# Reading a nanobody interface on omega-amidase

The surface covered by this nanobody (VHH) consists of two helices and an adjoining loop of omega-amidase from Pleocyemata. It mixes small and hydrophobic side chains with charged ones.

Target sequence, possibly one domain of the protein: MASKLRLALIQMSVGDNKAKNIARAVQLIREAAGGGAQLVALPECFNSPYGTNYFHQYAETIPGESTEALSTVAKKFGLYIVGGSIPERDEDKVYNTCTVWGPQGDMIAKYRKYSLHRATIPNSSHTTLTEYLHSSIYVAVVRS

Starting nanobody: EVQLVESGGGLVQAGGSLRLSCVASGIIIKNHYMAWYRQPPGNERDWVATIRDERLVYADSVKGRFTVSRDNAKNTLYLQMNSLEPEDTATYYCWDLIDNIWGQGTLVTVSS

Computed backbone of the complex, before any changes:
Amino acid sequence: MASKLRLALIQMSVGDNKAKNIARAVQLIREAAGGGAQLVALPECFNSPYGTNYFHQYAETIPGESTEALSTVAKKFGLYIVGGSIPERDEDKVYNTCTVWGPQGDMIAKYRKYSLHRATIPNSSHTTLTEYLHSSIYVAVVRS
Amino acid sequence: EVQLVESGGGLVQAGGSLRLSCVASGIIIKNHYMAWYRQPPGNERDWVATIRDERLVYADSVKGRFTVSRDNAKNTLYLQMNSLEPEDTATYYCWDLIDNIWGQGTLVTVSS
């Protein structure tokens, strides 16, 4: 018996206003849920402009502003969310961090790709849930 | 129609306290995930705190000084602000995360 996974890949414009970026991500996740998505994936640095000049300015702790929003919408809509990445501050260091959220709002994975303190950031997005790709997959791109 | 109305702002001396209110209509705040934000003059809105169910999360800059609570009977969210500093001067907004609805804001000015 084949399992089917409805996946939505979010594409969005990212501005310099973190709250506005978060609000747009939440709206796109809502739209994806309304379209039947069971797993939603956000882009890298969905909450902030990309670049070494911005990472320290926009860095936040986990839990924090962005991750509380992701947890909330994952629980509200009963979704798995791959939270793209955000700049995460932990003491003096900033990391490019992906979080994954389950349908109960729990953080089921946290992965620090790289320390942004070193100012070298590989362009990698290997944080998706690849084991779900064994089934028939329906992909929707939700863009702002 | 969801509406959020903040009140309780005003002028206060450093070290003082204020309690802000956010009265909701069109939703039942017990079932919603709410947040407080603030916008200092000439700056972007900064996150202050989030409340959902029994979970409260605060920005580092306000931990230990600010407390979020709610009164479900009055459908009202509160922000108790203690040990206020001039850097706390801002317009304070409540936010319904899921519906993406903001209140109009209430101005808090902390004088030295």

Residues are numbered sequentially along each chain, not by an antibody scheme. All structures and outcomes here are computational predictions about the interface, not measurements. Each variant makes replacements in the binder and is compared with the parent sequence, the best design up to that point.

## 1. Asn100Tyr

Q: Would Asn100Tyr be considered an affinity-maturing change?

A: No, it erodes predicted affinity. In CDR3, Asn100 only grazes the target's Ala23, whereas tyrosine rests against it. The extra contact brings no gain, perhaps because a bulky ring fits poorly here. The parent sequence stays.

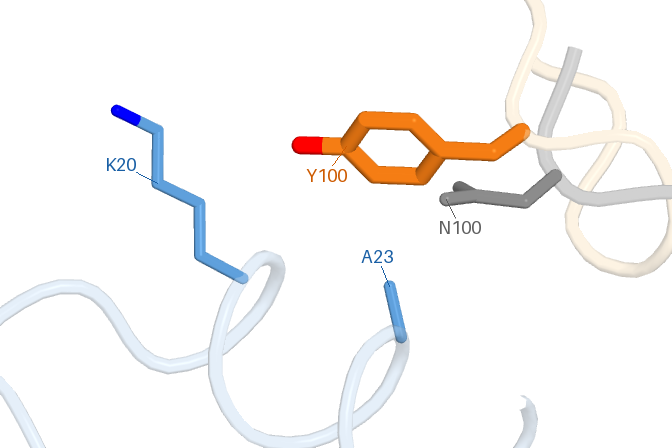
Asn100Tyr near target Lys20 and Ala23, with the old side chain gray, the new one orange and target residues blue. Throughout, dashed lines are the polar contacts of just the one model drawn; a bond that most other predictions lack is treated as absent in the text.

## 2. Arg55Gly/Ile98Leu

Q: How does Arg55Gly/Ile98Leu alter the interaction between binder and target?

A: The predicted interaction is enhanced. Glycine gives up the packing and salt bridge that CDR2's Arg55 makes with target Glu68, and the bridge to target Lys75 passes from binder Asp53 to Glu54. In CDR3, Leu98 keeps isoleucine's backbone hydrogen bond to target Arg30 and its packing on Lys76. These contacts do not explain the gain, but both replacements are carried forward.

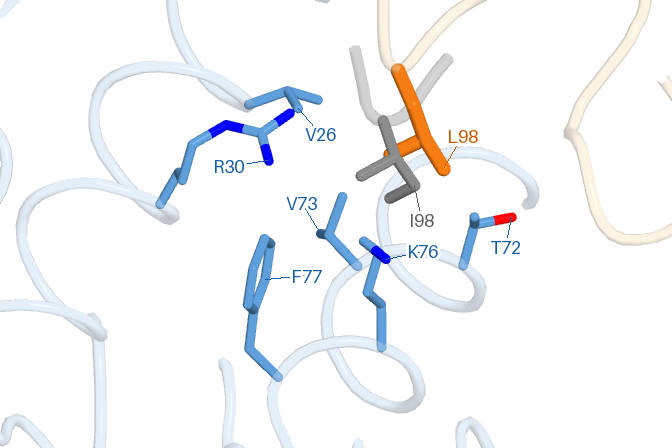
Ile98Leu among target Val26, Arg30, Val73 and Lys76.

## 3. Lys30Glu/Glu54Asp/Leu98Phe

Q: How would you rate Lys30Glu/Glu54Asp/Leu98Phe as a modification to binding?

A: Very harmful, most likely, as no reliable complex is predicted. Lys30 in CDR1 has no stable target contact to lose. Asp54 may be too short to reach target Lys75, and Phe98 may crowd target Lys76. The causes cannot be separated, and the parent sequence stands.

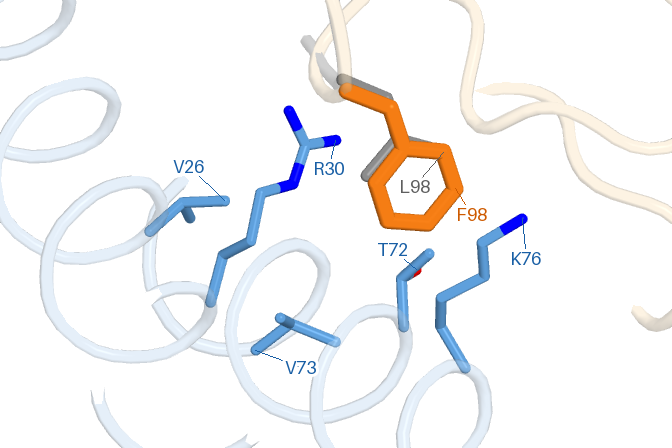
Leu98Phe beside target Arg30, Val73 and Lys76.

## 4. Tyr33Phe/Arg52Lys/Leu98Ala

Q: Would Tyr33Phe/Arg52Lys/Leu98Ala mature affinity?

A: No, predicted affinity falls sharply and the binder's placement becomes uncertain. Phe33 in CDR1 lacks the hydroxyl with which tyrosine can bond to the target's Glu65 backbone. Lys52 in CDR2 keeps arginine's charge but has fewer hydrogen-bond donors, and Ala98 offers little to pack on target Lys76. Any of these could matter, and none is kept.

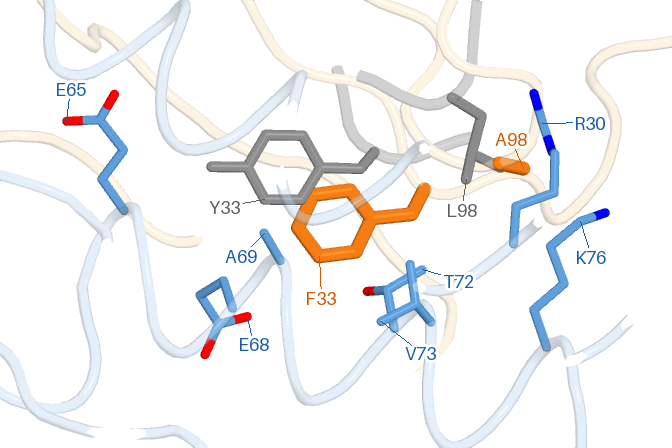
Tyr33Phe and Leu98Ala with target Arg30, Glu65, Glu68, Thr72 and Lys76.

## 5. Arg52Tyr

Q: What does Arg52Tyr do to the interaction?

A: The modelled interaction is greatly diminished, with no dependable binding geometry. Arg52 packs on target Glu68, forms a salt bridge with it and hydrogen-bonds to Ser71 and Thr72. A neutral ring probably cannot replace a guanidinium group that serves all these partners. Arginine stays.

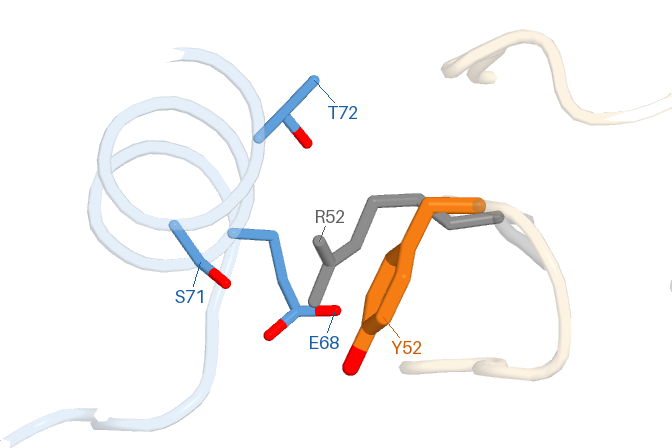
Arg52Tyr laid onto the parent's pose, by target Glu68, Ser71 and Thr72.

## 6. Asn100Asp

Q: How does Asn100Asp rate as a change to binding?

A: Beneficial, the prediction suggests. Both side chains lie against target Ala23, so the contacts offer no explanation. Aspartate adds negative charge without bulk, which may suit a helix that carries the target's Lys20 and Arg24, although no salt bridge appears. Asp100 joins the parent sequence.

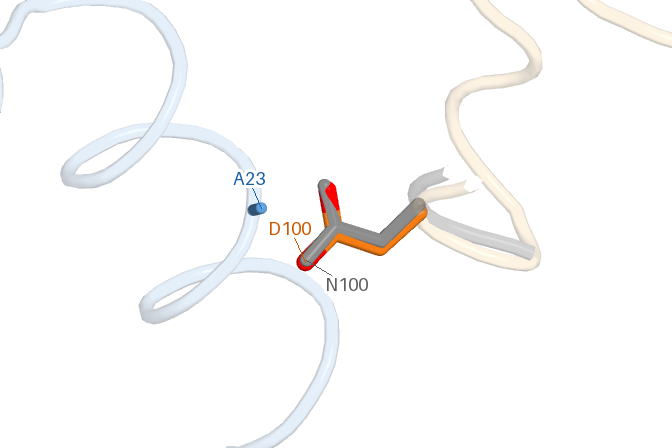
Asn100Asp next to target Ala23.

## 7. Arg52Tyr

Q: With Asp100 in place, is Arg52Tyr an affinity-maturing change?

A: No, it severely erodes predicted affinity, again leaving no trustworthy complex. Asp100 evidently cannot make up for the loss of arginine's bonds to target Glu68, Ser71 and Thr72. The parent sequence is unchanged.

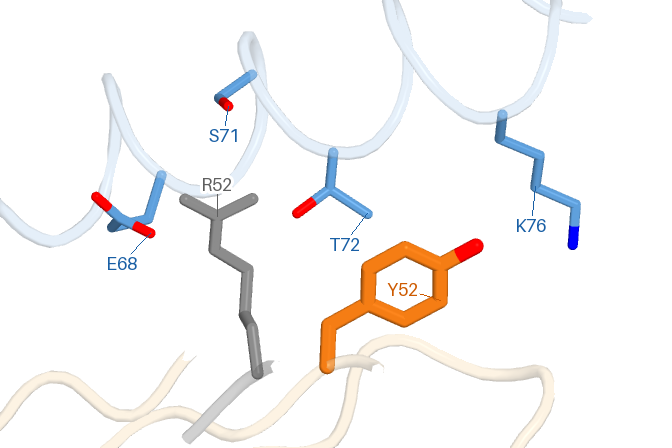
Arg52Tyr with target Glu68, Ser71, Thr72 and Lys76.

## 8. Arg52Gln/Glu54Gln/Leu97Tyr

Q: How does Arg52Gln/Glu54Gln/Leu97Tyr affect the interaction?

A: It is greatly diminished in the model, which cannot place the binder with confidence. The glutamines remove the charges that pair with target Glu68 and Lys75. In CDR3, Leu97 nestles against target Val26, Ala69 and Thr72, between the helices, where tyrosine may be too large. No single culprit emerges, and the variant is dropped.

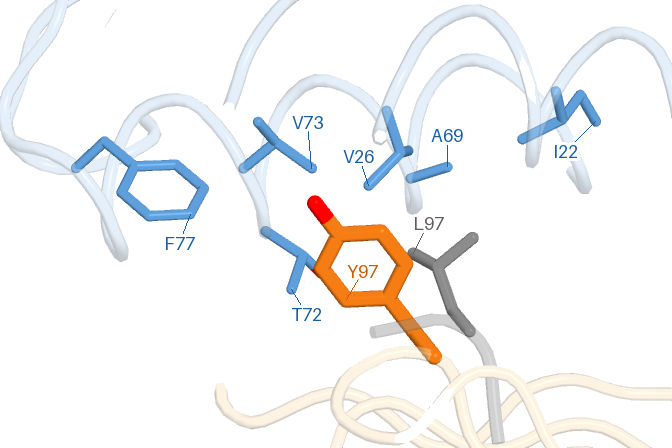
Leu97Tyr laid onto the parent's pose, among target Ile22, Val26, Ala69 and Thr72.

## 9. Arg52Tyr/Gly55Arg

Q: How would you rate Arg52Tyr/Gly55Arg?

A: Harmful to predicted binding, so the parent sequence stays. Tyr52 merely packs on target Thr72. Arg55, however, packs and forms a salt bridge with target Glu68, while the Lys75 bridge returns from binder Glu54 to Asp53. The loss is smaller than with Arg52Tyr alone, suggesting that Arg55 partly compensates by giving Glu68 a positive partner.

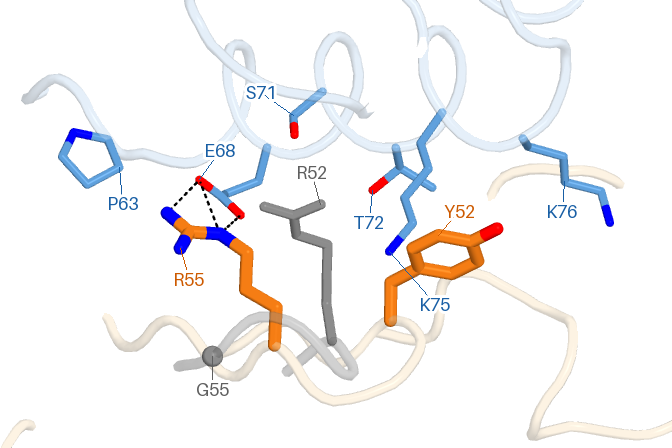
Arg52Tyr and Gly55Arg with target Glu68, Ser71, Thr72 and Lys75.

## 10. Tyr33Gln/Gly55Arg/Leu56Ile

Q: Would Tyr33Gln/Gly55Arg/Leu56Ile count as affinity maturation?

A: Yes, it matures predicted affinity. Gln33 loses tyrosine's contacts with target Glu65 and Ala69, but still packs on Glu68 and Thr72 and gains a hydrogen bond to Thr72. Arg55 takes over packing on Glu68 from Arg52, and both arginines now form salt bridges with it. Binder Asp53 replaces Glu54 opposite target Lys75, while position 56 makes no lasting contact before or after. The new polar bonds may explain the gain, though credit cannot be divided. All three replacements enter the parent sequence.

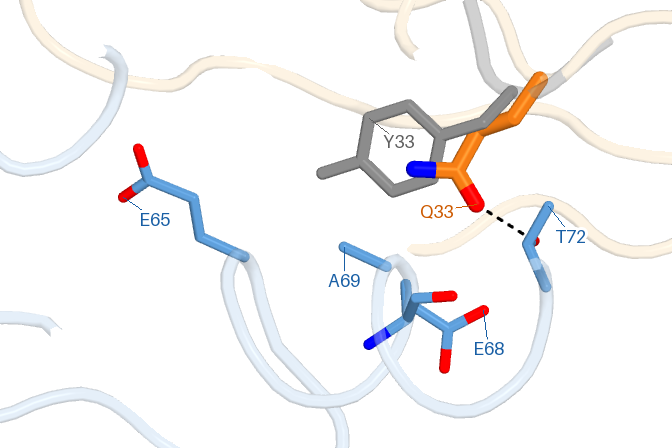
Tyr33Gln facing target Glu65, Glu68, Ala69 and Thr72.

## 11. Leu98Ser

Q: How does Leu98Ser alter the interaction?

A: The predicted interaction is greatly diminished, and no convincing complex forms. Serine could in principle keep the backbone hydrogen bond to target Arg30, so the likelier loss is leucine's packing on Lys76, whose long stem offers a nonpolar surface. Leucine stays.

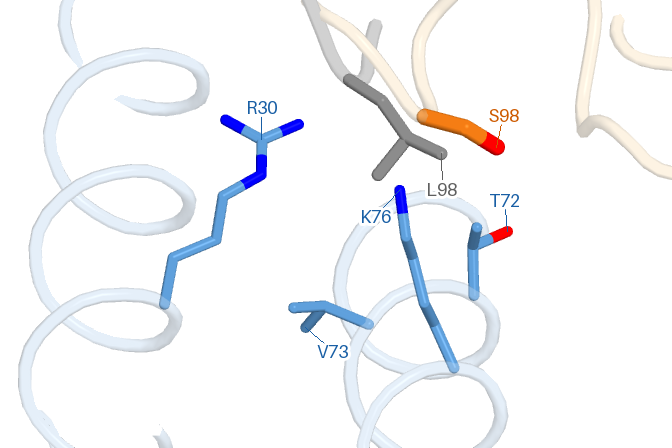
Leu98Ser near target Arg30, Val73 and Lys76.

## 12. Arg52Tyr/Arg55Met/Asp100Val

Q: How does Arg52Tyr/Arg55Met/Asp100Val rate for binding?

A: Very harmful, most likely, with no settled position predicted for the binder. Both salt-bridge partners of target Glu68 are removed, and the aspartate against target Ala23 becomes hydrophobic. The result fits the earlier Tyr52 variants, though valine may contribute. Nothing is carried forward.

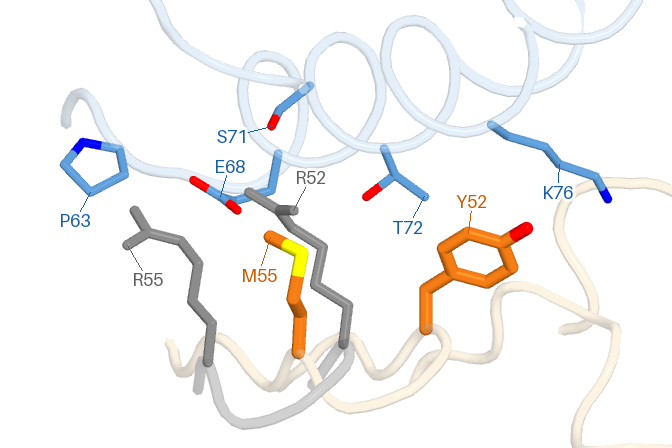
Arg52Tyr and Arg55Met around target Pro63, Glu68, Ser71 and Thr72.

## 13. Thr50Ser/Leu97Lys/Asp100Ser

Q: Is Thr50Ser/Leu97Lys/Asp100Ser affinity-maturing?

A: No, predicted affinity drops steeply, without a reliable complex. Ser50 in CDR2 lacks a methyl group of the threonine that packs on target Glu68, and Ser100 removes the charge beside target Ala23. Lys97 would put a charge against target Val26 and Ala69, a plausible but unproven cause. The parent sequence holds.

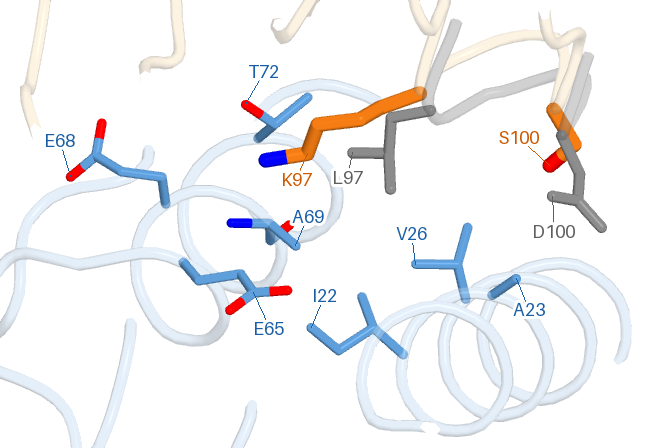
Leu97Lys and Asp100Ser laid onto the parent's pose, near target Ala23, Val26, Ala69 and Thr72.

## 14. Arg55Lys/Leu97Val

Q: What happens to the interaction with Arg55Lys/Leu97Val?

A: It is predicted to be greatly diminished. Lys55 preserves the packing and salt bridge with target Glu68, though binder Gln33 loses its packing there. The shorter Val97 loses target Val26 and Thr72 and only brushes Ala69. Binder Trp95 settles against target Ala19 and Ala23, and Leu98 against Val26, apparently without compensating. An underfilled groove seems the likelier cause, and neither replacement is kept.

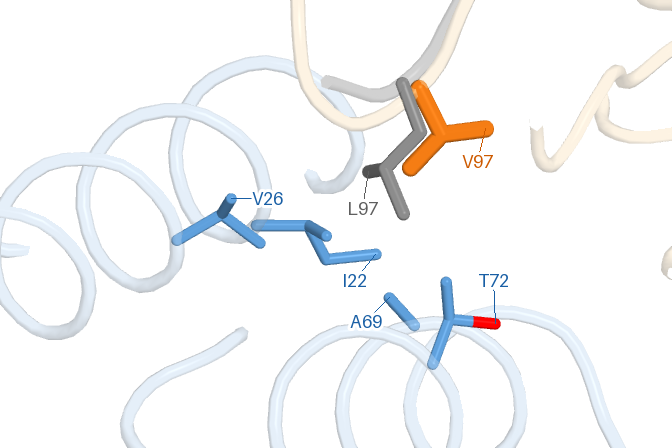
Leu97Val among target Ile22, Val26, Ala69 and Thr72.

## 15. Arg55Met/Val57Ile/Asp100Leu

Q: How would you rate Arg55Met/Val57Ile/Asp100Leu?

A: Very harmful to modelled binding. Ile57 in CDR2 adds target Gly64 to valine's contacts with Pro63 and Glu68, and Leu100 reaches beyond target Ala23 to Val26 and Gln27. But Met55 packs on Glu68 without a salt bridge, and binder Asp53 loses its bridge to Lys75. Binder Trp47 and Leu97 each lose a contact, and framework Glu44 approaches the like-charged target Asp16. The added packing seems a poor trade, and the parent sequence stays.

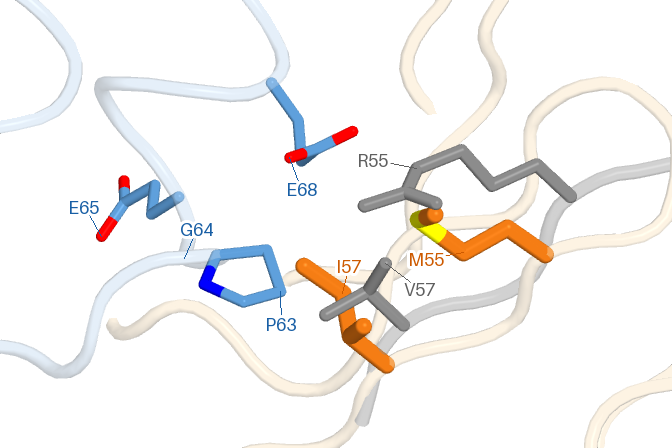
Val57Ile and Arg55Met beside target Pro63, Gly64, Glu65 and Glu68.

## 16. Leu97Phe

Q: Would Leu97Phe mature affinity?

A: No, it erodes predicted affinity severely. Phenylalanine keeps leucine's contacts with target Val26, Ala69 and Thr72 and adds Val73. Binder Arg52 gains packing on target Ser71, while Gln33 loses it on Glu68. These shifts hardly explain so large a drop, but a rigid ring may fit the groove badly. Leucine is retained.

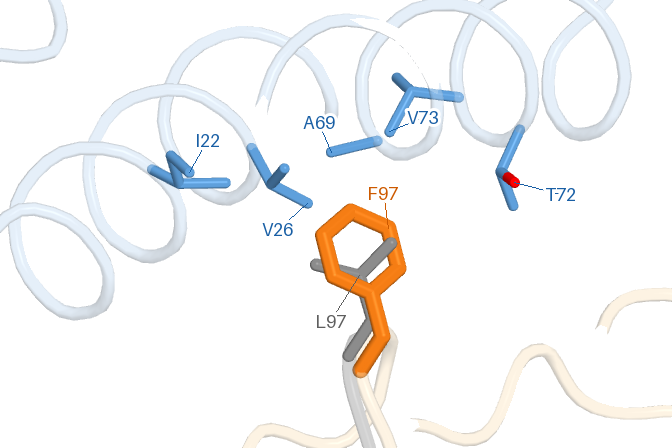
Leu97Phe among target Val26, Ala69, Thr72 and Val73.

## 17. Arg55Phe/Leu98Glu/Asp100Glu

Q: How does Arg55Phe/Leu98Glu/Asp100Glu change the interaction?

A: The computed interaction is greatly diminished, and the binding geometry is uncertain. Phe55 cannot form a salt bridge with target Glu68, and Glu100 lengthens the side chain at target Ala23. Glu98 might seem suited to target Arg30 and Lys76, yet it sacrifices leucine's hydrophobic packing. The effects cannot be untangled, and the variant is set aside.

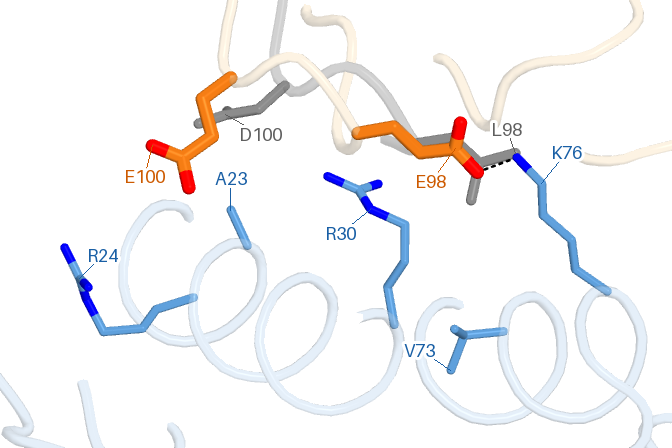
Leu98Glu and Asp100Glu near target Ala23, Arg24, Arg30 and Lys76.

## 18. Val57Asn/Trp95Ile

Q: How does Val57Asn/Trp95Ile rate as a modification to binding?

A: Very harmful, most likely, since no credible complex is predicted. Asn57 puts a polar group where valine packs on target Pro63 and Glu68. Trp95 only skims target Ala19, Ile22 and Ala23, but its ring may help shape CDR3. Either loss could be responsible, and the parent sequence stays.

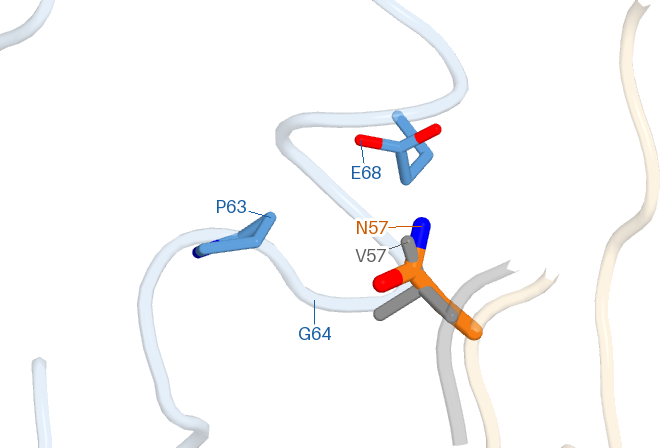
Val57Asn beside target Pro63, Gly64 and Glu68.

## The best design

Variant 10 is the best overall. It differs from the start by Tyr33Gln/Leu56Ile/Ile98Leu/Asn100Asp and is predicted to bind far better, with a confidently modelled interface.

Final sequence: EVQLVESGGGLVQAGGSLRLSCVASGIIIKNHQMAWYRQPPGNERDWVATIRDERIVYADSVKGRFTVSRDNAKNTLYLQMNSLEPEDTATYYCWDLLDDIWGQGTLVTVSS

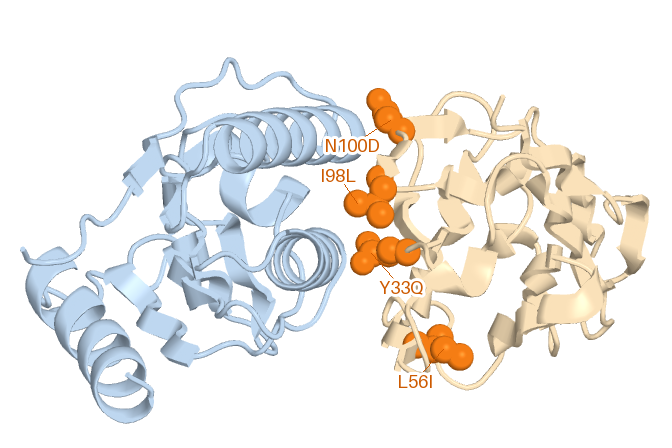
The whole final complex, with the target pale blue, the binder pale orange and side chains that differ from the start as orange spheres.

## What this target wants from a binder

Along the helix bearing target Glu68, the predictions favor charged and polar partners. Binder Arg52 is central, pairing with Glu68 and hydrogen-bonding to Ser71 and Thr72. Arg55 gives Glu68 another partner, although an improved design did without it. An acidic side chain at binder position 53 or 54 meets target Lys75, and Gln33, never tested alone, bonds to Thr72.

In CDR3, they favor medium-sized aliphatic side chains: Leu97 against target Val26, Ala69 and Thr72, and Leu98 against Lys76, with its backbone bonded to Arg30. At binder position 100, beside target Ala23, a small acidic residue does best. Binder Thr50 and Val57 and framework Tyr37, Trp47 and Trp102 complete the interface, covering target Ala19, Pro63, Gly64, Glu65 and Glu68.

The predictions argue against replacing binder Arg52, placing rings at 97 or 100, or putting a small polar residue at 98. They also warn against adding bulk just to gain contacts, since several variants touch more of the target and still fare worse.